The target is a helix-turn-helix transcriptional regulator from Betaproteobacteria. The site is a mostly helical surface with adjoining loops, where small and hydrophobic side chains lie among charged ones.

Target sequence: MPPSIKPSDAQQRFASNMRRIRLAKNLTQEKVAEAADLHVNYISSVERAKRNISIRNIERIAIALDVPMSVLLMDEQEAQHTPAPLPASNPSKGP

Starting antibody Fv: VH: QVQLQQSGPRLVRPSQTLSLTCAISGDSVTNIYSRWSWIRQSPSRGLEWLGRTYYFNKWHNEYAVSVKSRITVNPDTSRNQFTLQLNSVTPEDTALYYCARVENPSGSGPRFYWGQGTLVTVSS VL: QSALTQPASVSGSPGQSITISCTGTSSDFDINIFVTWYQQHPDKAPKVLLYYVNKRPSGVSSRFSGSKSGNTASLTISGLQAEDQADYHCSSPGSGMTTVFGGGTKLTVL

Here is the predicted structure of the unmutated complex.
């Protein structure tokens, strides 16, 4: 039997990528919600890894952030750079 | 094949409104993956992104801070075009104006499809 | 007045390497991983040269490379050639879904 993917691992990866991209584009969660035509509480829940996001909503968020969906789902770049630094922490960049 | 054809006046007097039109062929102004943008270029300021319109469930607009109080970009779905209106122009608005279709849903990075450019002079 | 600062001009001789910088201005703007570089020859629209700091579109020579350190992105052109004489621009996302261009750099090949 293939190993199961824990929901929190996949949800955490998406949430981390989404937050990184949103902050790199200087966007608030409210602005992303408006651009994606989704409720801001939904966006907040997704970024806190509390939702199993659908493919359709992944596409809406990708359109709102103006990036390919692959950037939001990327796990190979982080695998290539892990385990030494965590994706969310660079001591020189702060929180 | 996407093509963008610009039209509009080349001379505008100070305090008037600059109006340009960009006609689209080979794509629809309602394409959800496309951003319909206006960009201008002058020797003193280089390239300046002015704003965009696009459709995703509703119409969205974003405008550069420098022109936000004076700019409107409107789609026209019946004619498959979009327009720029820039109010209260001054000689500093003299520039080469481009419309552009910009898309970035692919892994190939952002792509620009440019109109032919319109040199607009703002002068008495 | 641009939130991104580029040198107005740079020059180099054929075969040399040159670097063009693009720096976010002051504390209110940090350049990010979505830096795009454009090459523009006279009387032509700009074309994308690099995106996401260092990715090359198909058809762009490996002589063009990019990097980012802190609040500065850099475009490096190695093995400089006469046809590289052009204007070079950078862009980065601004606040609220906007786009910001640098002021542009004129490269002269001596």
């Amino acid at each position: 039997m293939p190993p199961s993917i824990k929901p929190s691992d996949a949800q955490q990866r998406f949430a981390s990528n989404m937050r990184r991209i949103r902050l790199a584009k200087n966007l608030t969660q409210e602005k992303v919600a408006e651009a994606a035509d989704l409720h801001v509480n939904y966006i907040s829940s997704v970024e806190r890894a509390k939702r199993n996001i659908s493919i359709r909503n992944i596409e809406r968020i990708a359109i709102a952030l103006d990036v390919p969906m692959s950037v939001l789902l990327m796990d190979e770049q982080e695998a290539q750079h892990t385990p030494a630094p965590l994706p969310a922490s660079n001591p020189s960049k702060g929180p | 094949q996407v093509q963008l054809q610009q039209s509009g006046p080349r001379l505008v007097r100070p305090s008037q409104t600059l109006s340009l039109t960009c006609a689209i062929s080979g794509d629809s102004v309602t394409n959800i993956y496309s951003r319909w943008s206006w960009i201008r270029q002058s020797p003193s300021r280089g390239l300046e992104w002015l704003g965009r319109t696009y459709y995703f469930n509703k119409w969205h607009n974003e405008y550069a801070v420098s022109v936000k109080s004076r700019i409107t970009v409107n789609p026209d779905t019946s004619r498959n075009q979009f327009t720029l209106q820039l109010n209260s122009v001054t000689p500093e608005d003299t520039a080469l104006y481009y419309c552009a279709r910009v898309e970035n849903p692919s892994g190939s990075g952002p792509r620009f499809y440019w109109g032919q450019g319109t040199l607009v002079t703002v002068s008495s | 007045q641009s939130a991104l600062t580029q040198p107005a001009s740079v020059s180099g001789s054929p075969g040399q390497s040159i670097t063009i910088s693009c720096t976010g201005t002051s504390s209110d703007f940090d350049i990010n991983i979505f830096v795009t570089w454009y090459q523009q020859h006279p009387d032509k629209a700009p074309k994308v040269l690099l995106y996401y700091v260092n990715k090359r579109p198909s058809g762009v020579s490996s002589r063009f490379s990019g990097s980012k350190s802190g609040n500065t992105a850099s475009l490096t052109i190695s093995g400089l050639q006469a046809e590289d004489q052009a204007d070079y621009h950078c862009s980065s996302p601004g606040s609220g879904m906007t786009t910001v261009f640098g002021g542009g750099t004129k490269l002269t090949v001596l």

All structures and binding outcomes here are computed, and none comes from an experiment. Binder residues carry HC or LC for the heavy or light chain, and unprefixed residues are the target's. Numbering is sequential along each chain. Each round builds on the reference, the best design so far.

Round 1 makes two swaps in CDR-H2, HC F56L and HC N57S, and we'd expect weaker binding than the starting design's. The phenylalanine rests against R60 and I63, whereas the leucine reaches only I63. The serine stays against D37 and adds a hydrogen bond to R60. The pose also moves, so neither swap can be blamed alone.

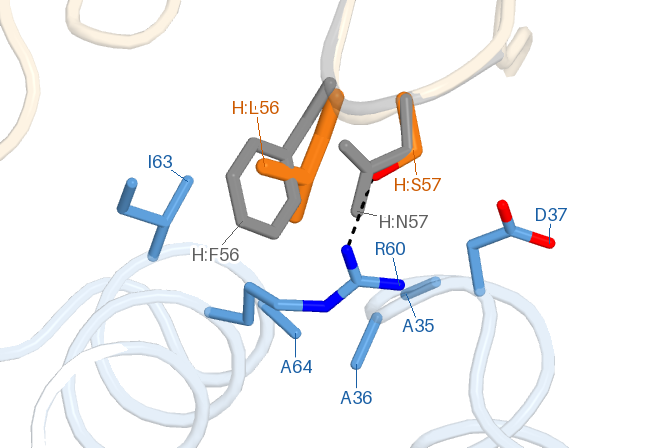
HC F56L and HC N57S near D37, R60 and I63, with the old binder overlaid on the new pose, old side chains gray, new ones orange and target residues blue. The close-ups each come from a single predicted structure, whose polar contacts are dashed; some don't hold up in repeat predictions, and the text doesn't count them.

Round 2 pairs HC Y54W with HC N57S in the same loop, and our calculations indicate that this favors complex formation. The tyrosine has no steady contact, but the larger tryptophan reaches A35, whose small side chain plausibly leaves room for an indole. The serine keeps the D37 contact, and HC N104 settles against D66. This becomes the reference.

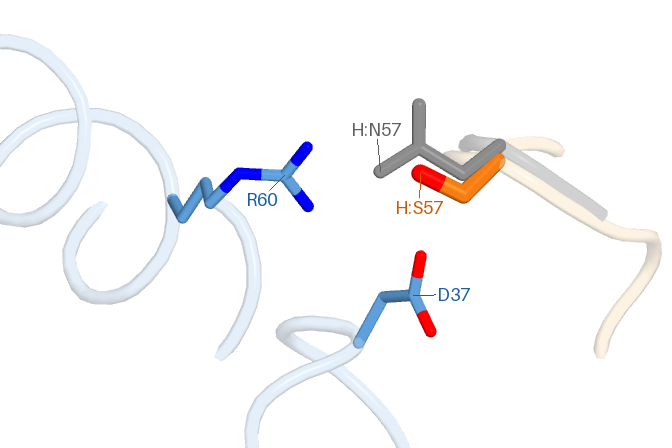
HC N57S beside D37 and R60, with the old binder overlaid on the new pose.

Round 3 combines HC F56L with LC I33E in CDR-L1, and the predicted call is better. Here the leucine keeps the ring's contacts with A36, R60 and I63. The glutamate trades packing against A24 for a salt bridge with R20, a plausible source of the gain, while HC W54 reaches I63 and HC S57 hydrogen-bonds to R60. Both swaps carry forward. The reference now contains the pair from round 1, which suggests that context matters.

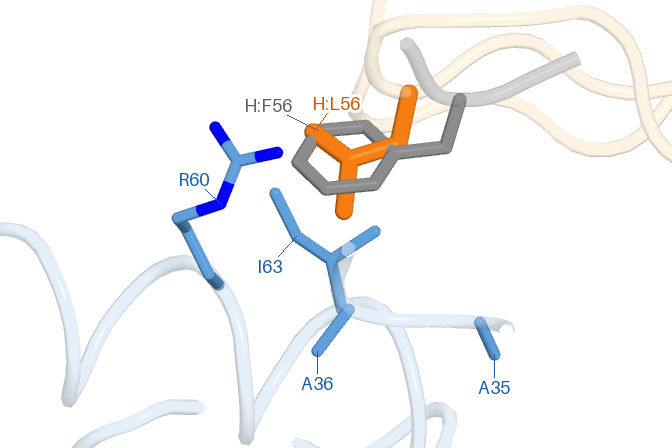
HC F56L among A35, A36, R60 and I63.

Round 4 tries HC R111K in CDR-H3 and LC P93V in CDR-L3, and the takeaway is that predicted binding deteriorates sharply. Neither residue at HC 111 holds the target, and the valine meets K25 as the proline does. However, LC M97 slips from K31 and A35 toward K25, so the proline's rigidity may help shape CDR-L3.

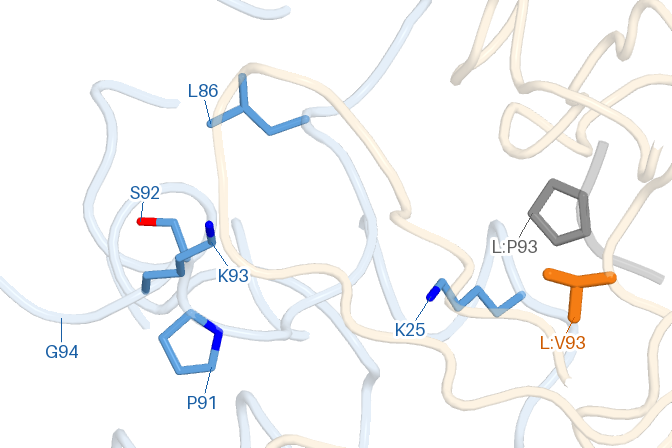
LC P93V with K25 and the target's tail, including L86 and K93.

Carrying round 5's HC W54Y and HC N104H, the design is predicted to be a much weaker binder than the reference. Going back to tyrosine gives up A35 and I63. In CDR-H3, the histidine finds I63 and V67 but loses the asparagine's hydrogen bonds to D66. HC L56 also leaves A36 and R60, and the new contacts apparently cannot compensate.

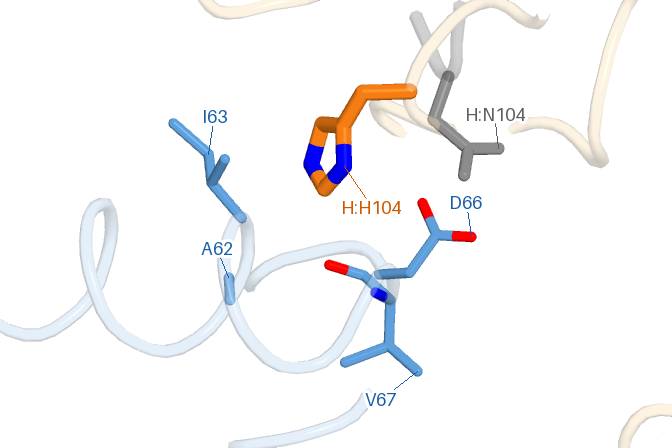
HC N104H near I63, D66 and V67, with the old binder overlaid on the new pose.

In round 6, the computed call for LC D28E in CDR-L1 and LC S91R in CDR-L3 is a large loss. Neither original residue has a steady contact, and afterward only the glutamate grazes N26. The cost looks indirect: as the pose moves, HC R35 loses its salt bridge to D66 and HC W54 leaves A35.

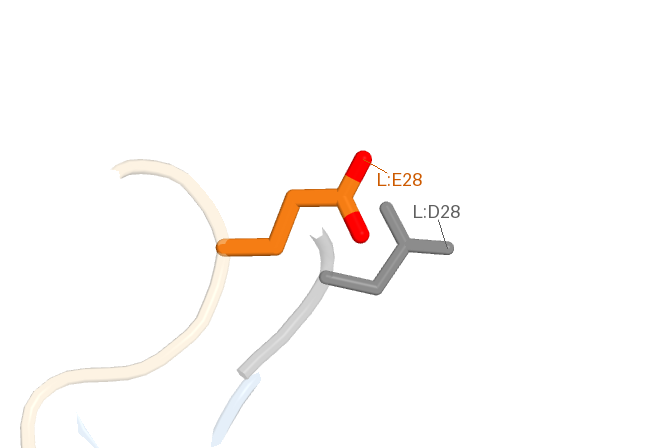
LC D28E, with the old binder overlaid on the new pose and no target residue near enough to draw.

Round 7 brings HC R35K in CDR-H1 and HC G107T in CDR-H3, and we'd expect weaker binding than the reference's. Lysine keeps the hydrogen bond to the I63 backbone and the D66 salt bridge, but not arginine's packing against D66. Threonine loses glycine's faint touch on S70. HC W54 also lifts off A35 and I63, and the salt bridge from HC K58 to E34 breaks.

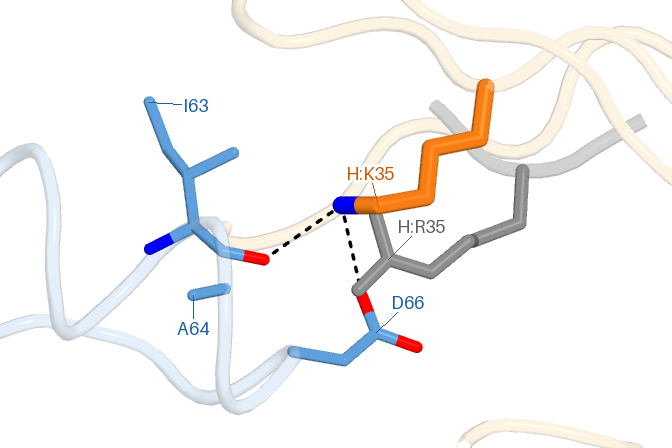
HC R35K beside I63, A64 and D66.

Round 8 makes HC V102A in CDR-H3 and LC S92D in CDR-L3, which our calculations indicate disfavor the complex. Neither position steadily engages the target before or after. HC Y33 stops packing against E59, but the contacts otherwise explain little.

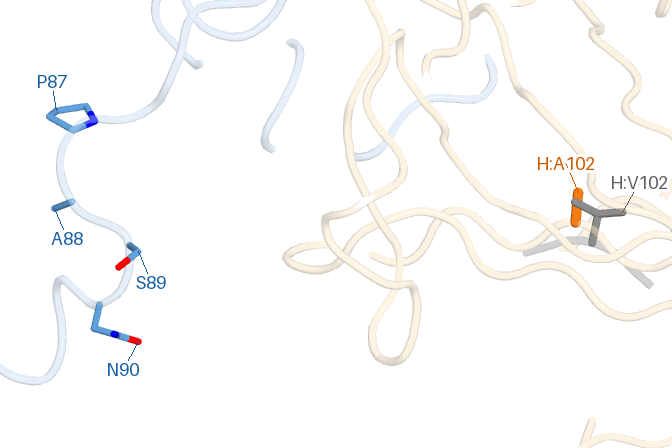
HC V102A with P87, A88, S89 and N90.

For round 9, HC P110Y in CDR-H3 with LC G96V in CDR-L3, the predicted call is worse. HC 110 finds no steady partner either way. The valine gains a contact with K31 that glycine lacks, but LC M97 loses its own, and HC N104 releases the D66 backbone. Replacing proline and glycine may alter both loops' shapes.

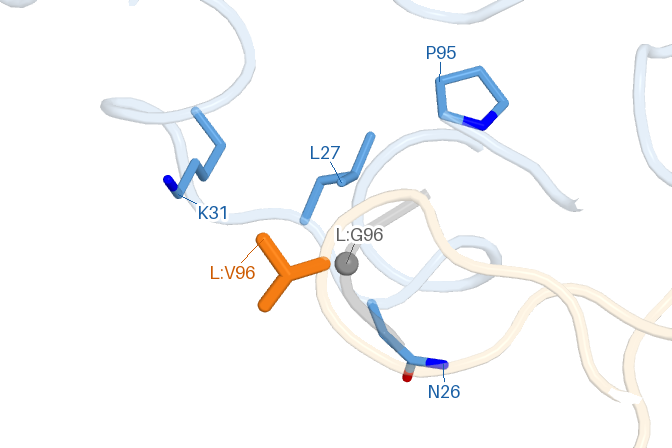
LC G96V near N26, L27 and K31.

Round 10 changes CDR-L2 with LC Y52A and LC K55D, and modelled binding deteriorates sharply. In the reference, the tyrosine only brushes V67, P68 and V71, and the lysine has no steady contact. The variant cannot be placed reliably on the target, so contacts cannot tell us whether the lost ring or the reversed charge matters.

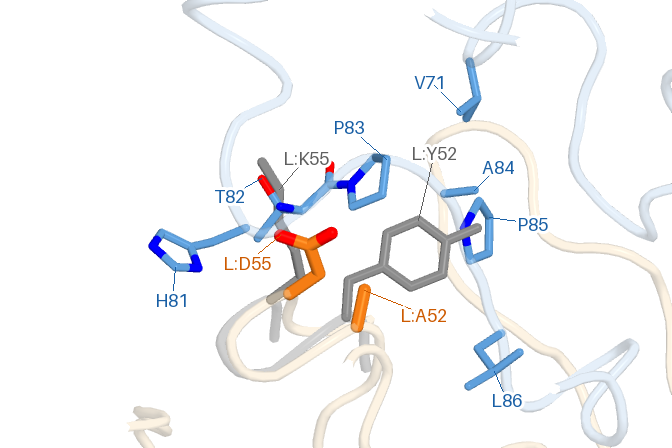
LC Y52A and LC K55D, overlaid on the earlier design's pose, with V71 and H81 through L86.

With round 11's LC N32Y in CDR-L1 and LC G94H in CDR-L3, the design is predicted to be a weaker binder than the reference. Tyrosine still lies against A24 but drops asparagine's hydrogen bond to its backbone, which probably suits a short amide. Histidine, like glycine, only skims K25.

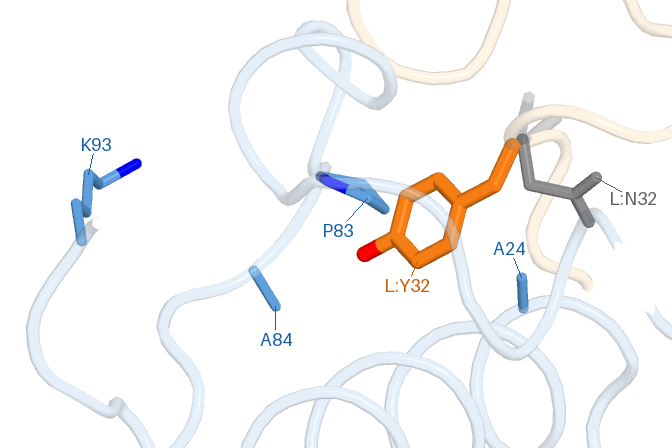
LC N32Y with A24, P83, A84 and K93.

In round 12, the computed call for HC I32L in CDR-H1 and LC F29S in CDR-L1 is a loss. Isoleucine sits against I63, which leucine hardly reaches, and HC W54 loses A35 and I63. LC 29 makes no steady contact in either form, though its ring may support the loop.

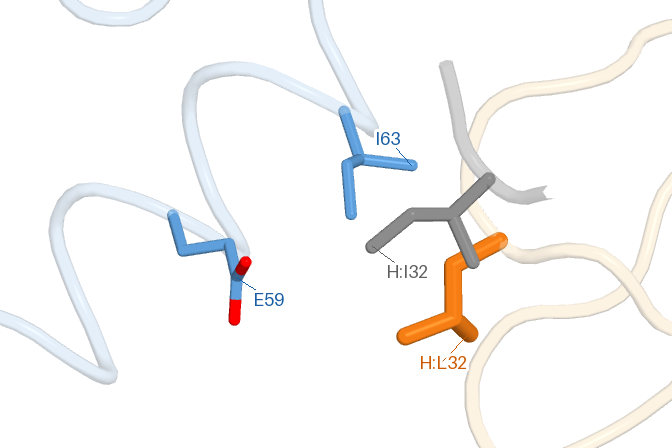
HC I32L beside E59 and I63.

Round 13 puts HC E103D and HC R111F into CDR-H3, and we'd expect binding to be weaker. Neither position holds the target before or after, yet the grip on D66 loosens: HC R35 loses its salt bridge and HC N104 its backbone hydrogen bond. The swapped residues may help position their neighbors.

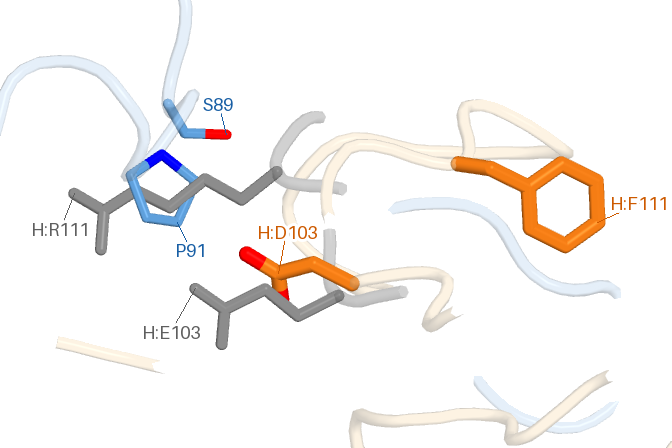
HC E103D and HC R111F with S89 and P91, the old binder overlaid on the new pose.

Round 14 pairs HC P105M in CDR-H3 with LC M97G in CDR-L3, and our calculations indicate that this favors the complex. Where proline only grazes P68, the flexible methionine lies across the hydrophobic A62, I63 and V67. The glycine gives up packing against L27, K31 and A35 but makes a main-chain hydrogen bond with K25, and LC P93 gains one to N26. Shedding the side chain may let CDR-L3 approach more closely. Either swap could supply the gain, and both enter the reference.

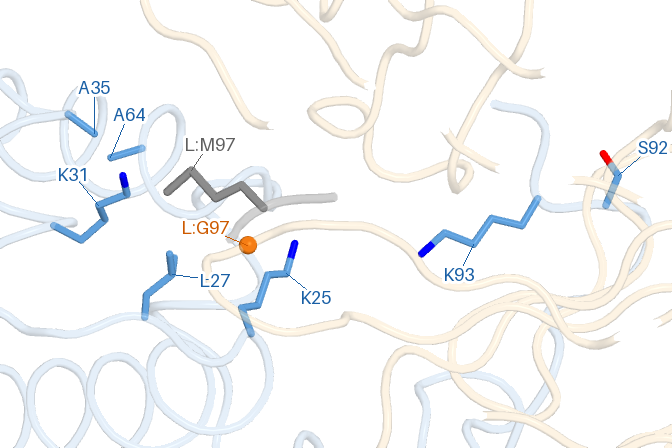
LC M97G with K25, L27, K31 and A35.

For round 15, HC Y33R and HC R35Y in CDR-H1, the predicted call is far worse. HC Y33 hydrogen-bonds to E59 and leans on I63, and arginine does neither, despite a charge complementary to E59. Tyrosine at HC 35 keeps the I63 backbone bond and D66 packing but cannot form the salt bridge. HC W54 loses its packing too.

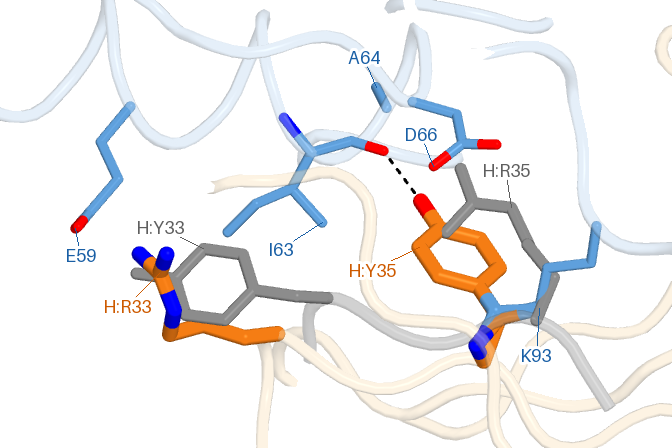
HC Y33R and HC R35Y near E59, I63 and D66.

Round 16 tries HC R35S with LC V53H in CDR-L2, and the takeaway is that predicted binding deteriorates. Serine, presumably too short, loses arginine's hold on I63 and D66, while LC 53 has no steady contact either way. HC W54 again leaves A35 and I63.

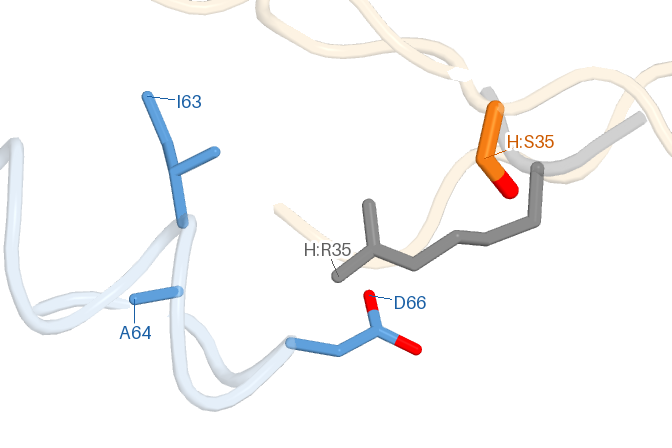
HC R35S with I63, A64 and D66.

The best design is that of round 14, carrying HC Y54W, HC F56L, HC N57S, HC P105M, LC I33E and LC M97G. It is predicted to bind far better than the start, with a confidently modelled interface.

Final sequence: VH: QVQLQQSGPRLVRPSQTLSLTCAISGDSVTNIYSRWSWIRQSPSRGLEWLGRTWYLSKWHNEYAVSVKSRITVNPDTSRNQFTLQLNSVTPEDTALYYCARVENMSGSGPRFYWGQGTLVTVSS VL: QSALTQPASVSGSPGQSITISCTGTSSDFDINEFVTWYQQHPDKAPKVLLYYVNKRPSGVSSRFSGSKSGNTASLTISGLQAEDQADYHCSSPGSGGTTVFGGGTKLTVL

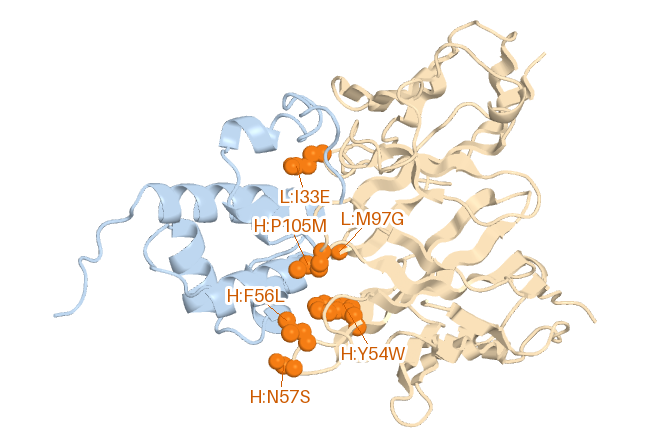
The whole final complex, with the target pale blue, the binder pale orange and side chains that differ from the start as orange spheres.

The predictions favor a binder that surrounds I63 with hydrophobic and aromatic side chains: HC I32, HC Y33, HC W54, HC L56 and HC M105, with the tryptophan also covering A35. Around that patch they favor matched charges, with HC R35 against D66, HC K58 against E34 and LC E33 against R20. Hydrogen bonds from HC Y33 to E59, HC S57 to R60 and HC N104 to D66 complete the rim. Along A24 to N26, the preferred light chain offers an amide at LC 32, a ring at LC 34, and a compact CDR-L3 whose proline and glycines bond through the backbone.

Because the swaps come in pairs, individual credit remains an inference. Still, the predictions argue against replacing HC R35, even with lysine, against changes that pull HC W54 off the target, and against removing LC Y52's ring near V71 while reversing the charge at LC 55. They also advise caution at loop positions with no target contact, where swaps often accompany losses elsewhere in the interface.